Engineer: The surface this binder covers is mixed. Greasy side chains and prolines lie among histidines and charged groups, on helices, strands and loops. The target is a ferrous iron transporter FeoA-like domain-containing protein, and the binder is an 87-residue miniprotein.
Target sequence: MSVLSDLAVGESGVLVALELPESVQNHLMHMGFVPDAHVVALRRAPAGDPTVYGIDGMEIALRHETAAAIRVKPIDAVQTQDEPSQLAEAAR
Starting binder, the first baseline: SKAAEYDRLYRKIYRKMKKSDNPKKVVLDFAKEMLNKVKSPKRKKQIKRLIKFIKSIPDEEKNKEIYFLILDNILFNVVNAAVFLNQ

Predicted structure:
């Protein structure tokens, strides 16, 4: 099982579930944090917290403990967007 | 440093919210203050969205976690983007 806080900057995931207090969960769902949403880790503060995530064209800052309560499926092999394993073979 | 400024400002408002019987008002007042200080239309729009969201939270809300989340989102729009590095 992966959580949103596991994504390194530049990595993406598909949101599975939120395990947060109802008001926090409702806020995030209103902002686009719903099941099946695509989320990207965009930036991290130098102290390591919070992290800014991109979702539905918006940027939302979440602390690690909040992001750790959001289940995701990592997109570490996004083949439709990331066919560049053949680009690596095309070696420049 | 801007990272220290972010952290110090976060802790200041965080402590004010924890001591308050009305953390919604604390964070709402802070958002309105920051709205007057930011100049970027994009950042202003984001803060206005946050103000609208804060006003929608029921006064009987007991879980303060939502306000701490909102605080981070205000600050990320206020403190220079160089604080949030790609690391």
């Amino acid at each position: 099982m992966s959580v949103l806080s596991d994504l390194a900057v530049g990595e993406s995931g598909v949101l599975v579930a939120l395990e947060l207090p109802e008001s926090v969960q409702n806020h995030l769902m209103h902002m686009g944090f719903v099941p099946d949403a695509h989320v990207v880790a965009l930036r991290r503060a130098p102290a390591g917290d919070p992290t800014v995530y991109g979702i539905d064209g918006m940027e939302i800052a979440l602390r690690h403990e909040t992001a750790a309560a959001i289940r995701v499926k990592p997109i570490d092999a996004v083949q439709t967007q990331d066919e560049p394993s053949q680009l690596a073979e095309a070696a420049r | 440093s801007k990272a220290a400024e972010y952290d110090r400002l976060y802790r200041k408002i965080y402590r004010k919210m924890k001591k308050s019987d009305n953390p919604k008002k604390v964070v709402l007042d802070f958002a309105k203050e920051m709205l007057n200080k930011v100049k970027s239309p994009k950042r202003k729009k984001q803060i206005k969205r946050l103000i609208k969201f804060i006003k929608s939270i029921p006064d009987e809300e007991k879980n303060k976690e939502i306000y701490f989340l909102i605080l981070d989102n205000i600050l990320f729009n206020v403190v220079n983007a160089a604080v949030f590095l790609n690391q």

Analyst: Nothing here has been measured at the bench: structures and effects alike are computed. In the starting model, the binder's helix 4 does much of the work. Its E65 and I66 meet the target's V24, L69 meets L28 and L62, D72 pairs with R63, N73 hydrogen-bonds to the backbone of A61, and F76 lies against V52 and E59. Helix 1 adds Y6 against P50, and helix 3 adds R49 and F53 near M31 and H27.

Engineer: Trial 1 is R49E, on helix 3. What does reversing that charge do?

Analyst: R49E ranks worse, so the baseline stays. R49 rests against the target's M31, but with E49 the model no longer settles on a trustworthy pose. The target's acidic D56 is in this region, so a negative side chain may be unwelcome.

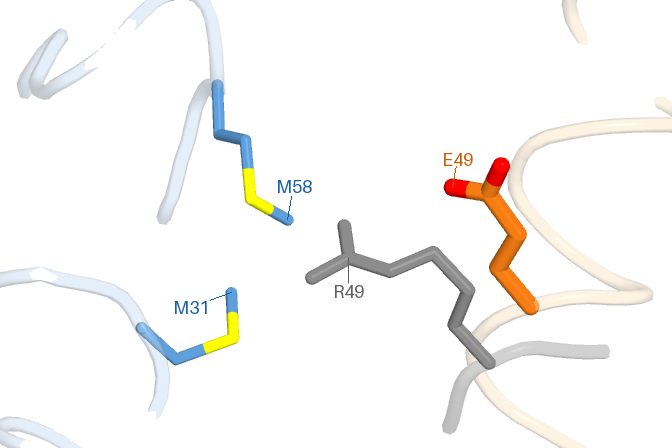
Close-up of R49E, with the old side chain gray, the new one orange and the target's M31 and M58 blue. Dashes in these pictures mark polar contacts in a single prediction; the text follows the consensus of the predictions, so the two can differ.

Engineer: Trial 2 is F53W, also on helix 3. Does a larger aromatic help?

Analyst: It is predicted to be neutral, and the baseline is kept. F53 touches the target's H27; W53 touches H27 and M31. The binder's I57 and E61 also gain contacts with H27, while Y10 loses R63 and L69 loses L28. These gains and losses may roughly cancel.

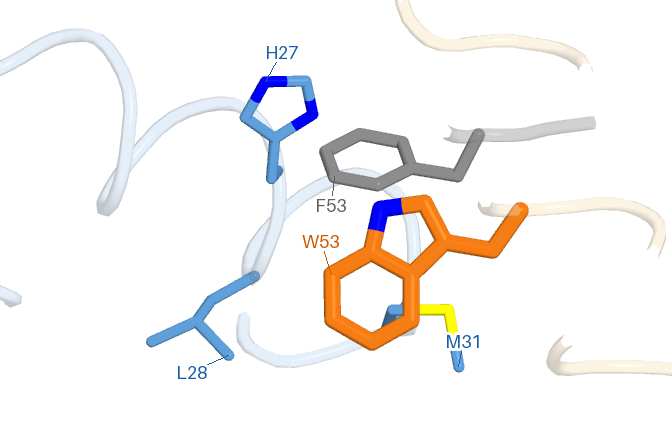
Close-up of F53W with the target's H27, L28 and M31.

Engineer: Trial 3 pairs D29E on helix 2 with V83L on helix 4. Both are conservative changes. Do they matter?

Analyst: The pair ranks lower, and neither change is carried forward. Neither original residue has a steady contact with the target, and the variant has no reliable pose to inspect. The contacts don't explain this result.

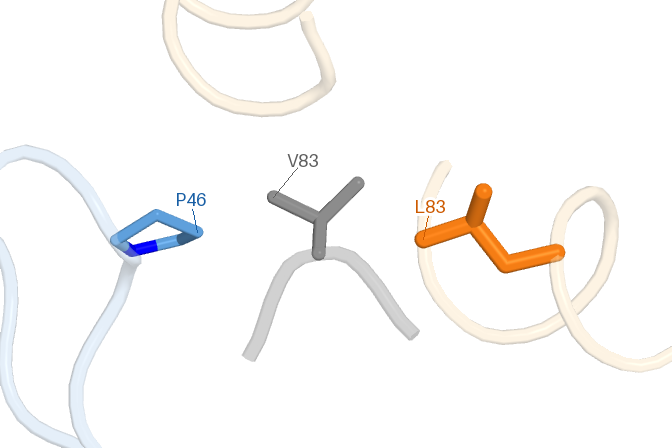
Close-up of V83L, the variant laid onto the earlier design's pose, with the target's P46.

Engineer: Trial 4 combines E65V and L69I on helix 4. How does it fare?

Analyst: It comes out behind in the prediction, so the baseline holds. E65 lies against the target's V24, and L69 against L28 and L62. The model cannot place the variant with confidence. V65 gives up a charge while I69 stays greasy, but the trial cannot say which change hurts.

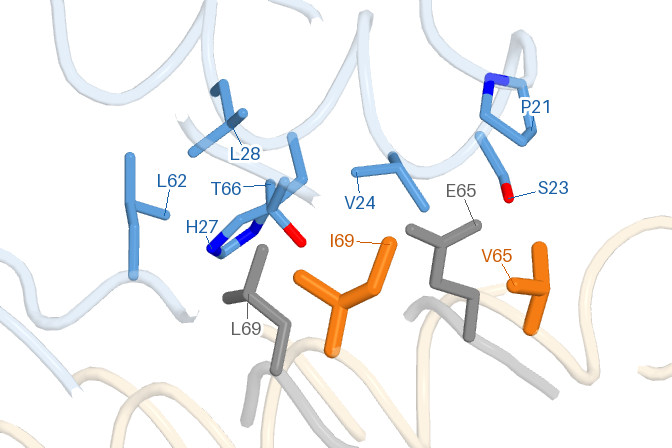
Close-up of L69I and E65V, the variant laid onto the earlier design's pose, with the target's P21, S23, V24, H27, L28, L62 and T66.

Engineer: Trial 5 makes V83Y near the end of helix 4 and L85D in the loop after it. Better or worse?

Analyst: Neither: the pair ranks level with the baseline, which stays. Y83 gains only a light touch on the target's P46. L85 had brushed R43 and R44, whereas D85 reaches nothing steadily. L69 also loses L62. With so little gained at either position, a small effect seems reasonable.

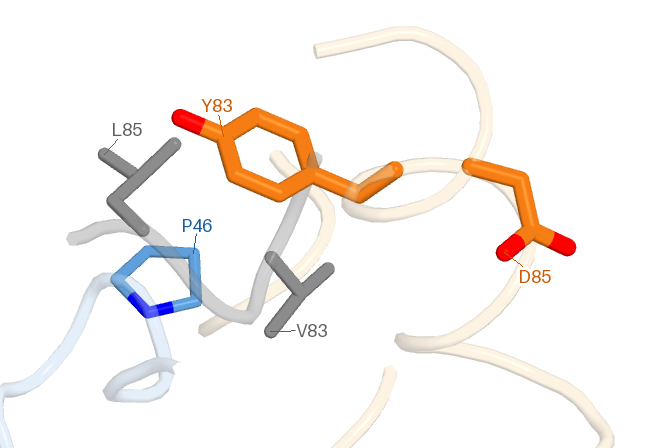
Close-up of L85D and V83Y, the old binder laid onto the new pose, with the target's P46.

Engineer: Trial 6 is I66H with N73I, both on helix 4. One residue becomes more polar, the other greasier.

Analyst: Together they are predicted to be neutral, and the baseline is unchanged. The pose shifts. H66 trades the target's V24 and H27 for P21. I73 loses the hydrogen bond to the backbone of A61 and grazes V24, L28, M31, L62 and T66 instead. Elsewhere, Y10 and Q46 gain hydrogen bonds while L69 loses its packing. New greasy contacts may offset the lost polar one.

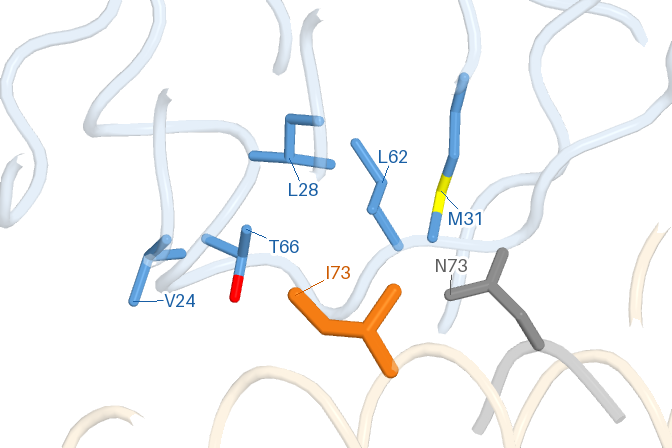
Close-up of N73I, the old binder laid onto the new pose, with the target's V24, L28, M31, L62 and T66.

Engineer: Trial 7 is a single change on helix 1, Y6V. Is the ring needed?

Analyst: The prediction suggests so: Y6V ranks worse and is dropped. Y6 sits against the target's P50, but the V6 variant has no dependable pose. Valine is smaller and has no aromatic ring, so it probably covers that proline less well.

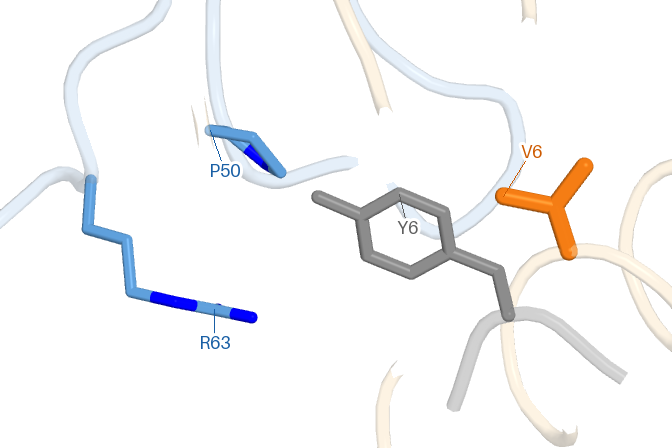
Close-up of Y6V with the target's P50 and R63.

Engineer: Trial 8 joins N73S and N80D on helix 4. What happens?

Analyst: The pair ranks better and becomes the baseline. D80 forms a salt bridge with the target's R43, where N80 had no steady contact. S73 keeps the hydrogen bond to the backbone of A61 but not the packing. The pose shifts too: Q46 and R49 gain hydrogen bonds to the target's backbone, while D72 loses its packing on R63. Opposite charges at D80 and R43 are a plausible reason, though the two changes are not separated.

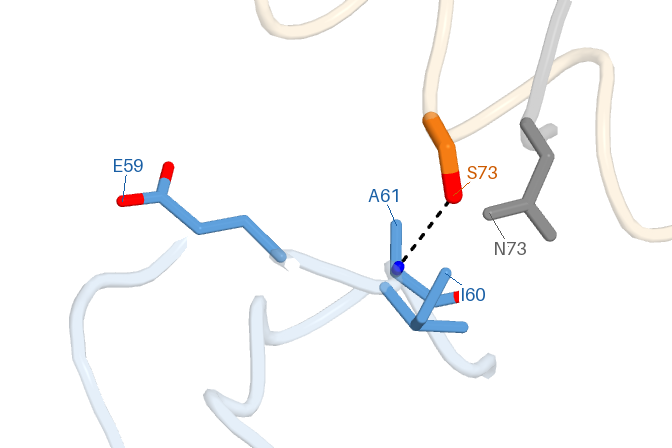
Close-up of N73S with the target's E59, I60 and A61.

Engineer: Trial 9 starts from the baseline with S73 and D80. It adds Y10F on helix 1 and L69Q on helix 4.

Analyst: This one comes out ahead in the prediction, and both changes are kept. F10 grazes the target's R63 much as Y10 did. Q69 gives up packing on M31 and L62 for light contacts with L28, A61, L62 and T66. The binder's N63 gains a hydrogen bond to S23. Glutamine's polarity seems at least tolerated here, but the contacts give no clear reason for the gain.

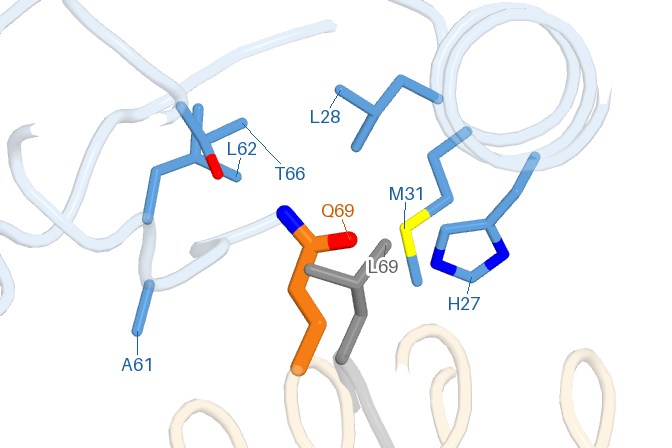
Close-up of L69Q with the target's H27, L28, M31, A61, L62 and T66.

Engineer: Trial 10 puts K39T in a loop and F53L on helix 3. Can leucine replace the aromatic?

Analyst: The pair ranks lower, so K39 and F53 remain. Residue 39 has no steady contact before or after. F53 lies against the target's H30 and M31, while L53 meets H27 and M31. Losing the aromatic ring may be the cost, but K39T is not ruled out.

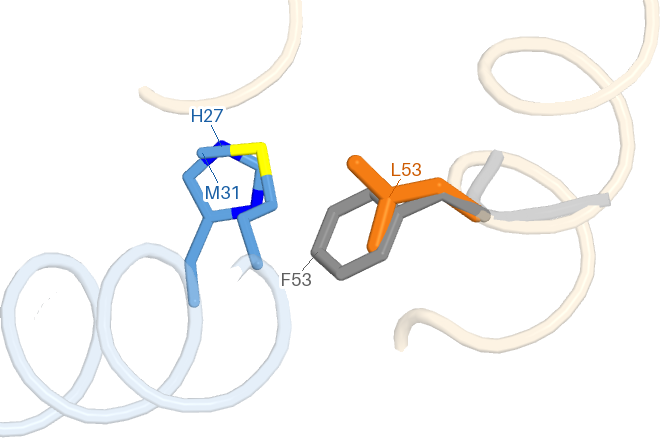
Close-up of F53L, the old binder laid onto the new pose, with the target's H27 and M31.

Engineer: Trial 11 makes three changes on helix 4: I66V, F68E and F76I.

Analyst: The trio is predicted to be beneficial and joins the baseline. V66 still meets the target's S23 and H27 and adds V24. E68 lightly touches R63, an oppositely charged neighbor. I76 keeps V52 but swaps R44 and A45 for E59 and A61. R49 gains a salt bridge with D56, while Y6 loses P50. Greasy side chains at 66 and 76 suit their partly greasy surroundings, but no single change can take the credit.

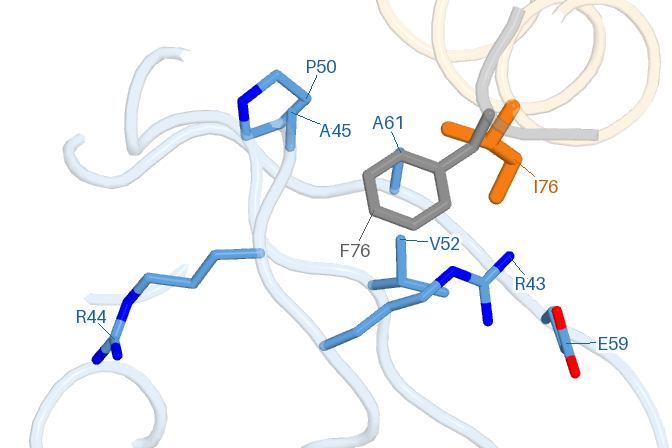
Close-up of F76I with the target's R43, R44, A45, P50, V52, E59 and A61.

Engineer: Trial 12 is M34Q alone, on helix 2. Does it reach the target?

Analyst: It ranks better and is carried forward, yet residue 34 has no steady contact in either form. The only listed difference is a loss, the salt bridge between R49 and the target's D56. The contacts therefore leave this gain unexplained.

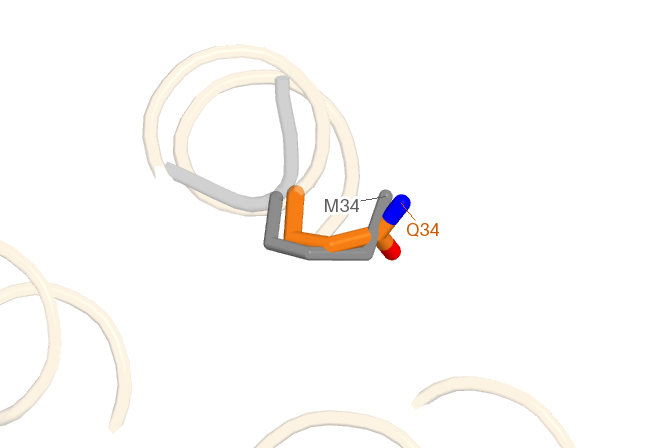
Close-up of M34Q, with no target residue close enough to be drawn.

Engineer: Trial 13 tests Q46E on helix 3, against the baseline that now includes Q34.

Analyst: No real difference: it is predicted to be neutral, and Q46 stays. E46 keeps its hydrogen bond to the backbone of the target's E59 but loses the one to G57 and the packing on M58. It also places a negative charge near E59's own. The surviving hydrogen bond may compensate for that repulsion.

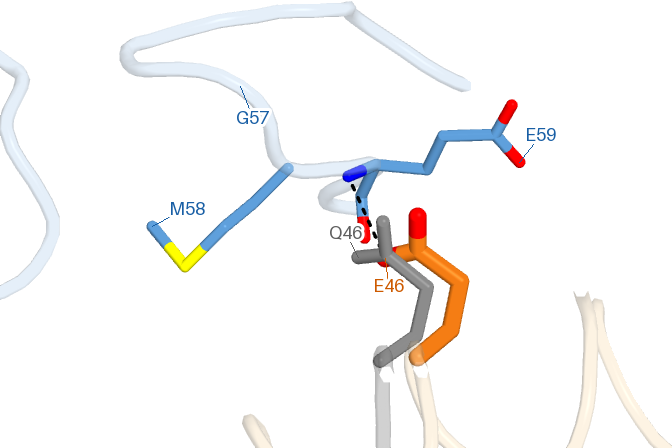
Close-up of Q46E with the target's G57, M58 and E59.

Engineer: Trial 14 combines V66T and D80A on helix 4. How much does it cost?

Analyst: A great deal: the pair ranks far worse, and the baseline stands. T66 keeps the target's S23 and V24 but loses H27. A80 loses the salt bridge with R43 and only grazes A61. The pose shifts, and the hydrogen bonds from Q46 to G57 and from N63 to S23 disappear. Alanine has no charge to offer R43, a likely part of the harm, though V66T may contribute.

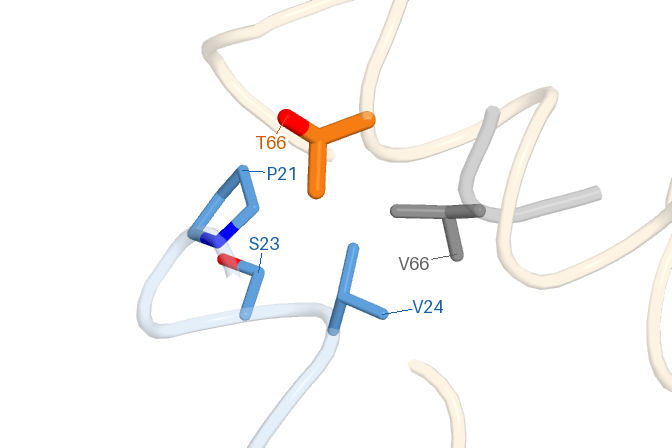
Close-up of V66T, the old binder laid onto the new pose, with the target's P21, S23 and V24.

Engineer: Trial 15 pairs D80A with a different partner, L50Y on helix 3.

Analyst: Again the result falls far behind in the prediction, and neither change is kept. Y50 still only grazes the target, at M31, E59 and I60. The salt bridge to R43 is lost once more, as are the hydrogen bonds from Q46 to G57 and from N63 to S23. The shared loss of charge at position 80 is a reasonable suspect, but no trial isolates it.

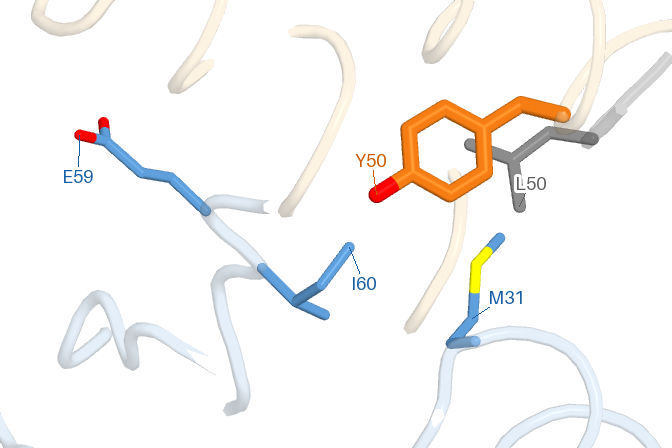
Close-up of L50Y, the old binder laid onto the new pose, with the target's M31, E59 and I60.

Engineer: Trial 16 joins E61V in a loop with I76K on helix 4. What does the prediction say?

Analyst: It is strongly deleterious, and the baseline survives. E61 had only a light contact with the target's S23. I76 lies against V52, E59 and A61, and its backbone hydrogen-bonds to R43. The variant has no pose worth trusting. A positive lysine near R43 is a plausible problem, but E61V came with it.

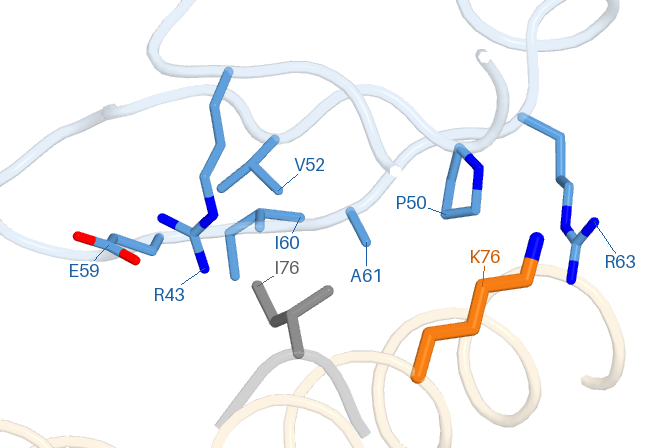
Close-up of I76K, the variant laid onto the earlier design's pose, with the target's R43, P50, V52, E59, I60, A61 and R63.

Engineer: Which design is best overall, and how far has it come?

Analyst: The best is the baseline set in trial 12, which ranks far better than the start. It carries Y10F, M34Q, I66V, F68E, L69Q, N73S, F76I and N80D.
Final binder: SKAAEYDRLFRKIYRKMKKSDNPKKVVLDFAKEQLNKVKSPKRKKQIKRLIKFIKSIPDEEKNKEVYEQILDSILINVVDAAVFLNQ

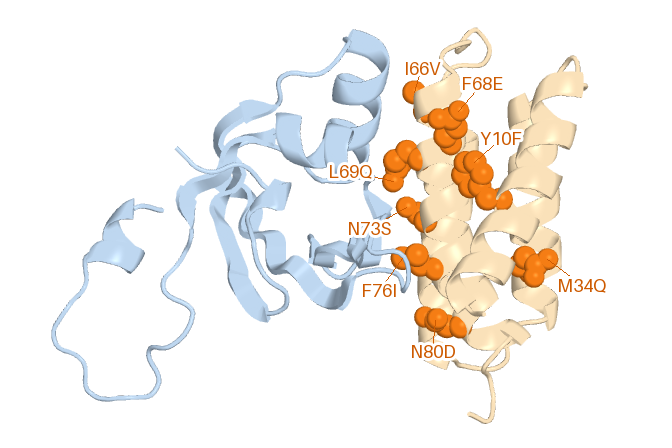
The whole final complex, target pale blue and binder pale orange, with the side chains that differ from the start as orange spheres.

Engineer: So what does this target want from a binder?

Analyst: The predictions favor an acid at binder position 80 to pair with the target's R43, and advise against alanine there, though every test came with another change. Position 76 favors a greasy side chain against V52 and A61; lysine looks risky. Position 66 suits a compact greasy residue near S23, V24 and H27, with the evidence again coming from combinations. At 73, a small polar residue can hydrogen-bond to the backbone of A61, although isoleucine was tolerated in one pair. Position 69 accepts glutamine.

On the other helices, the single changes speak more clearly. Keep Y6 against P50 rather than shrinking it to valine, and avoid a negative charge at 49, near D56. Position 53 accepts either phenylalanine or tryptophan beside the target's histidines and M31; leucine looks poorer, with some doubt because K39T accompanied it. At 46, glutamine and glutamate rank alike, and both hydrogen-bond to the target's backbone. D72, which pairs with R63, and N63, which hydrogen-bonds to S23, were never varied, so keeping them is simply the cautious choice. Finally, M34Q is a reminder that a change away from the interface can matter in the prediction for reasons the contacts do not show.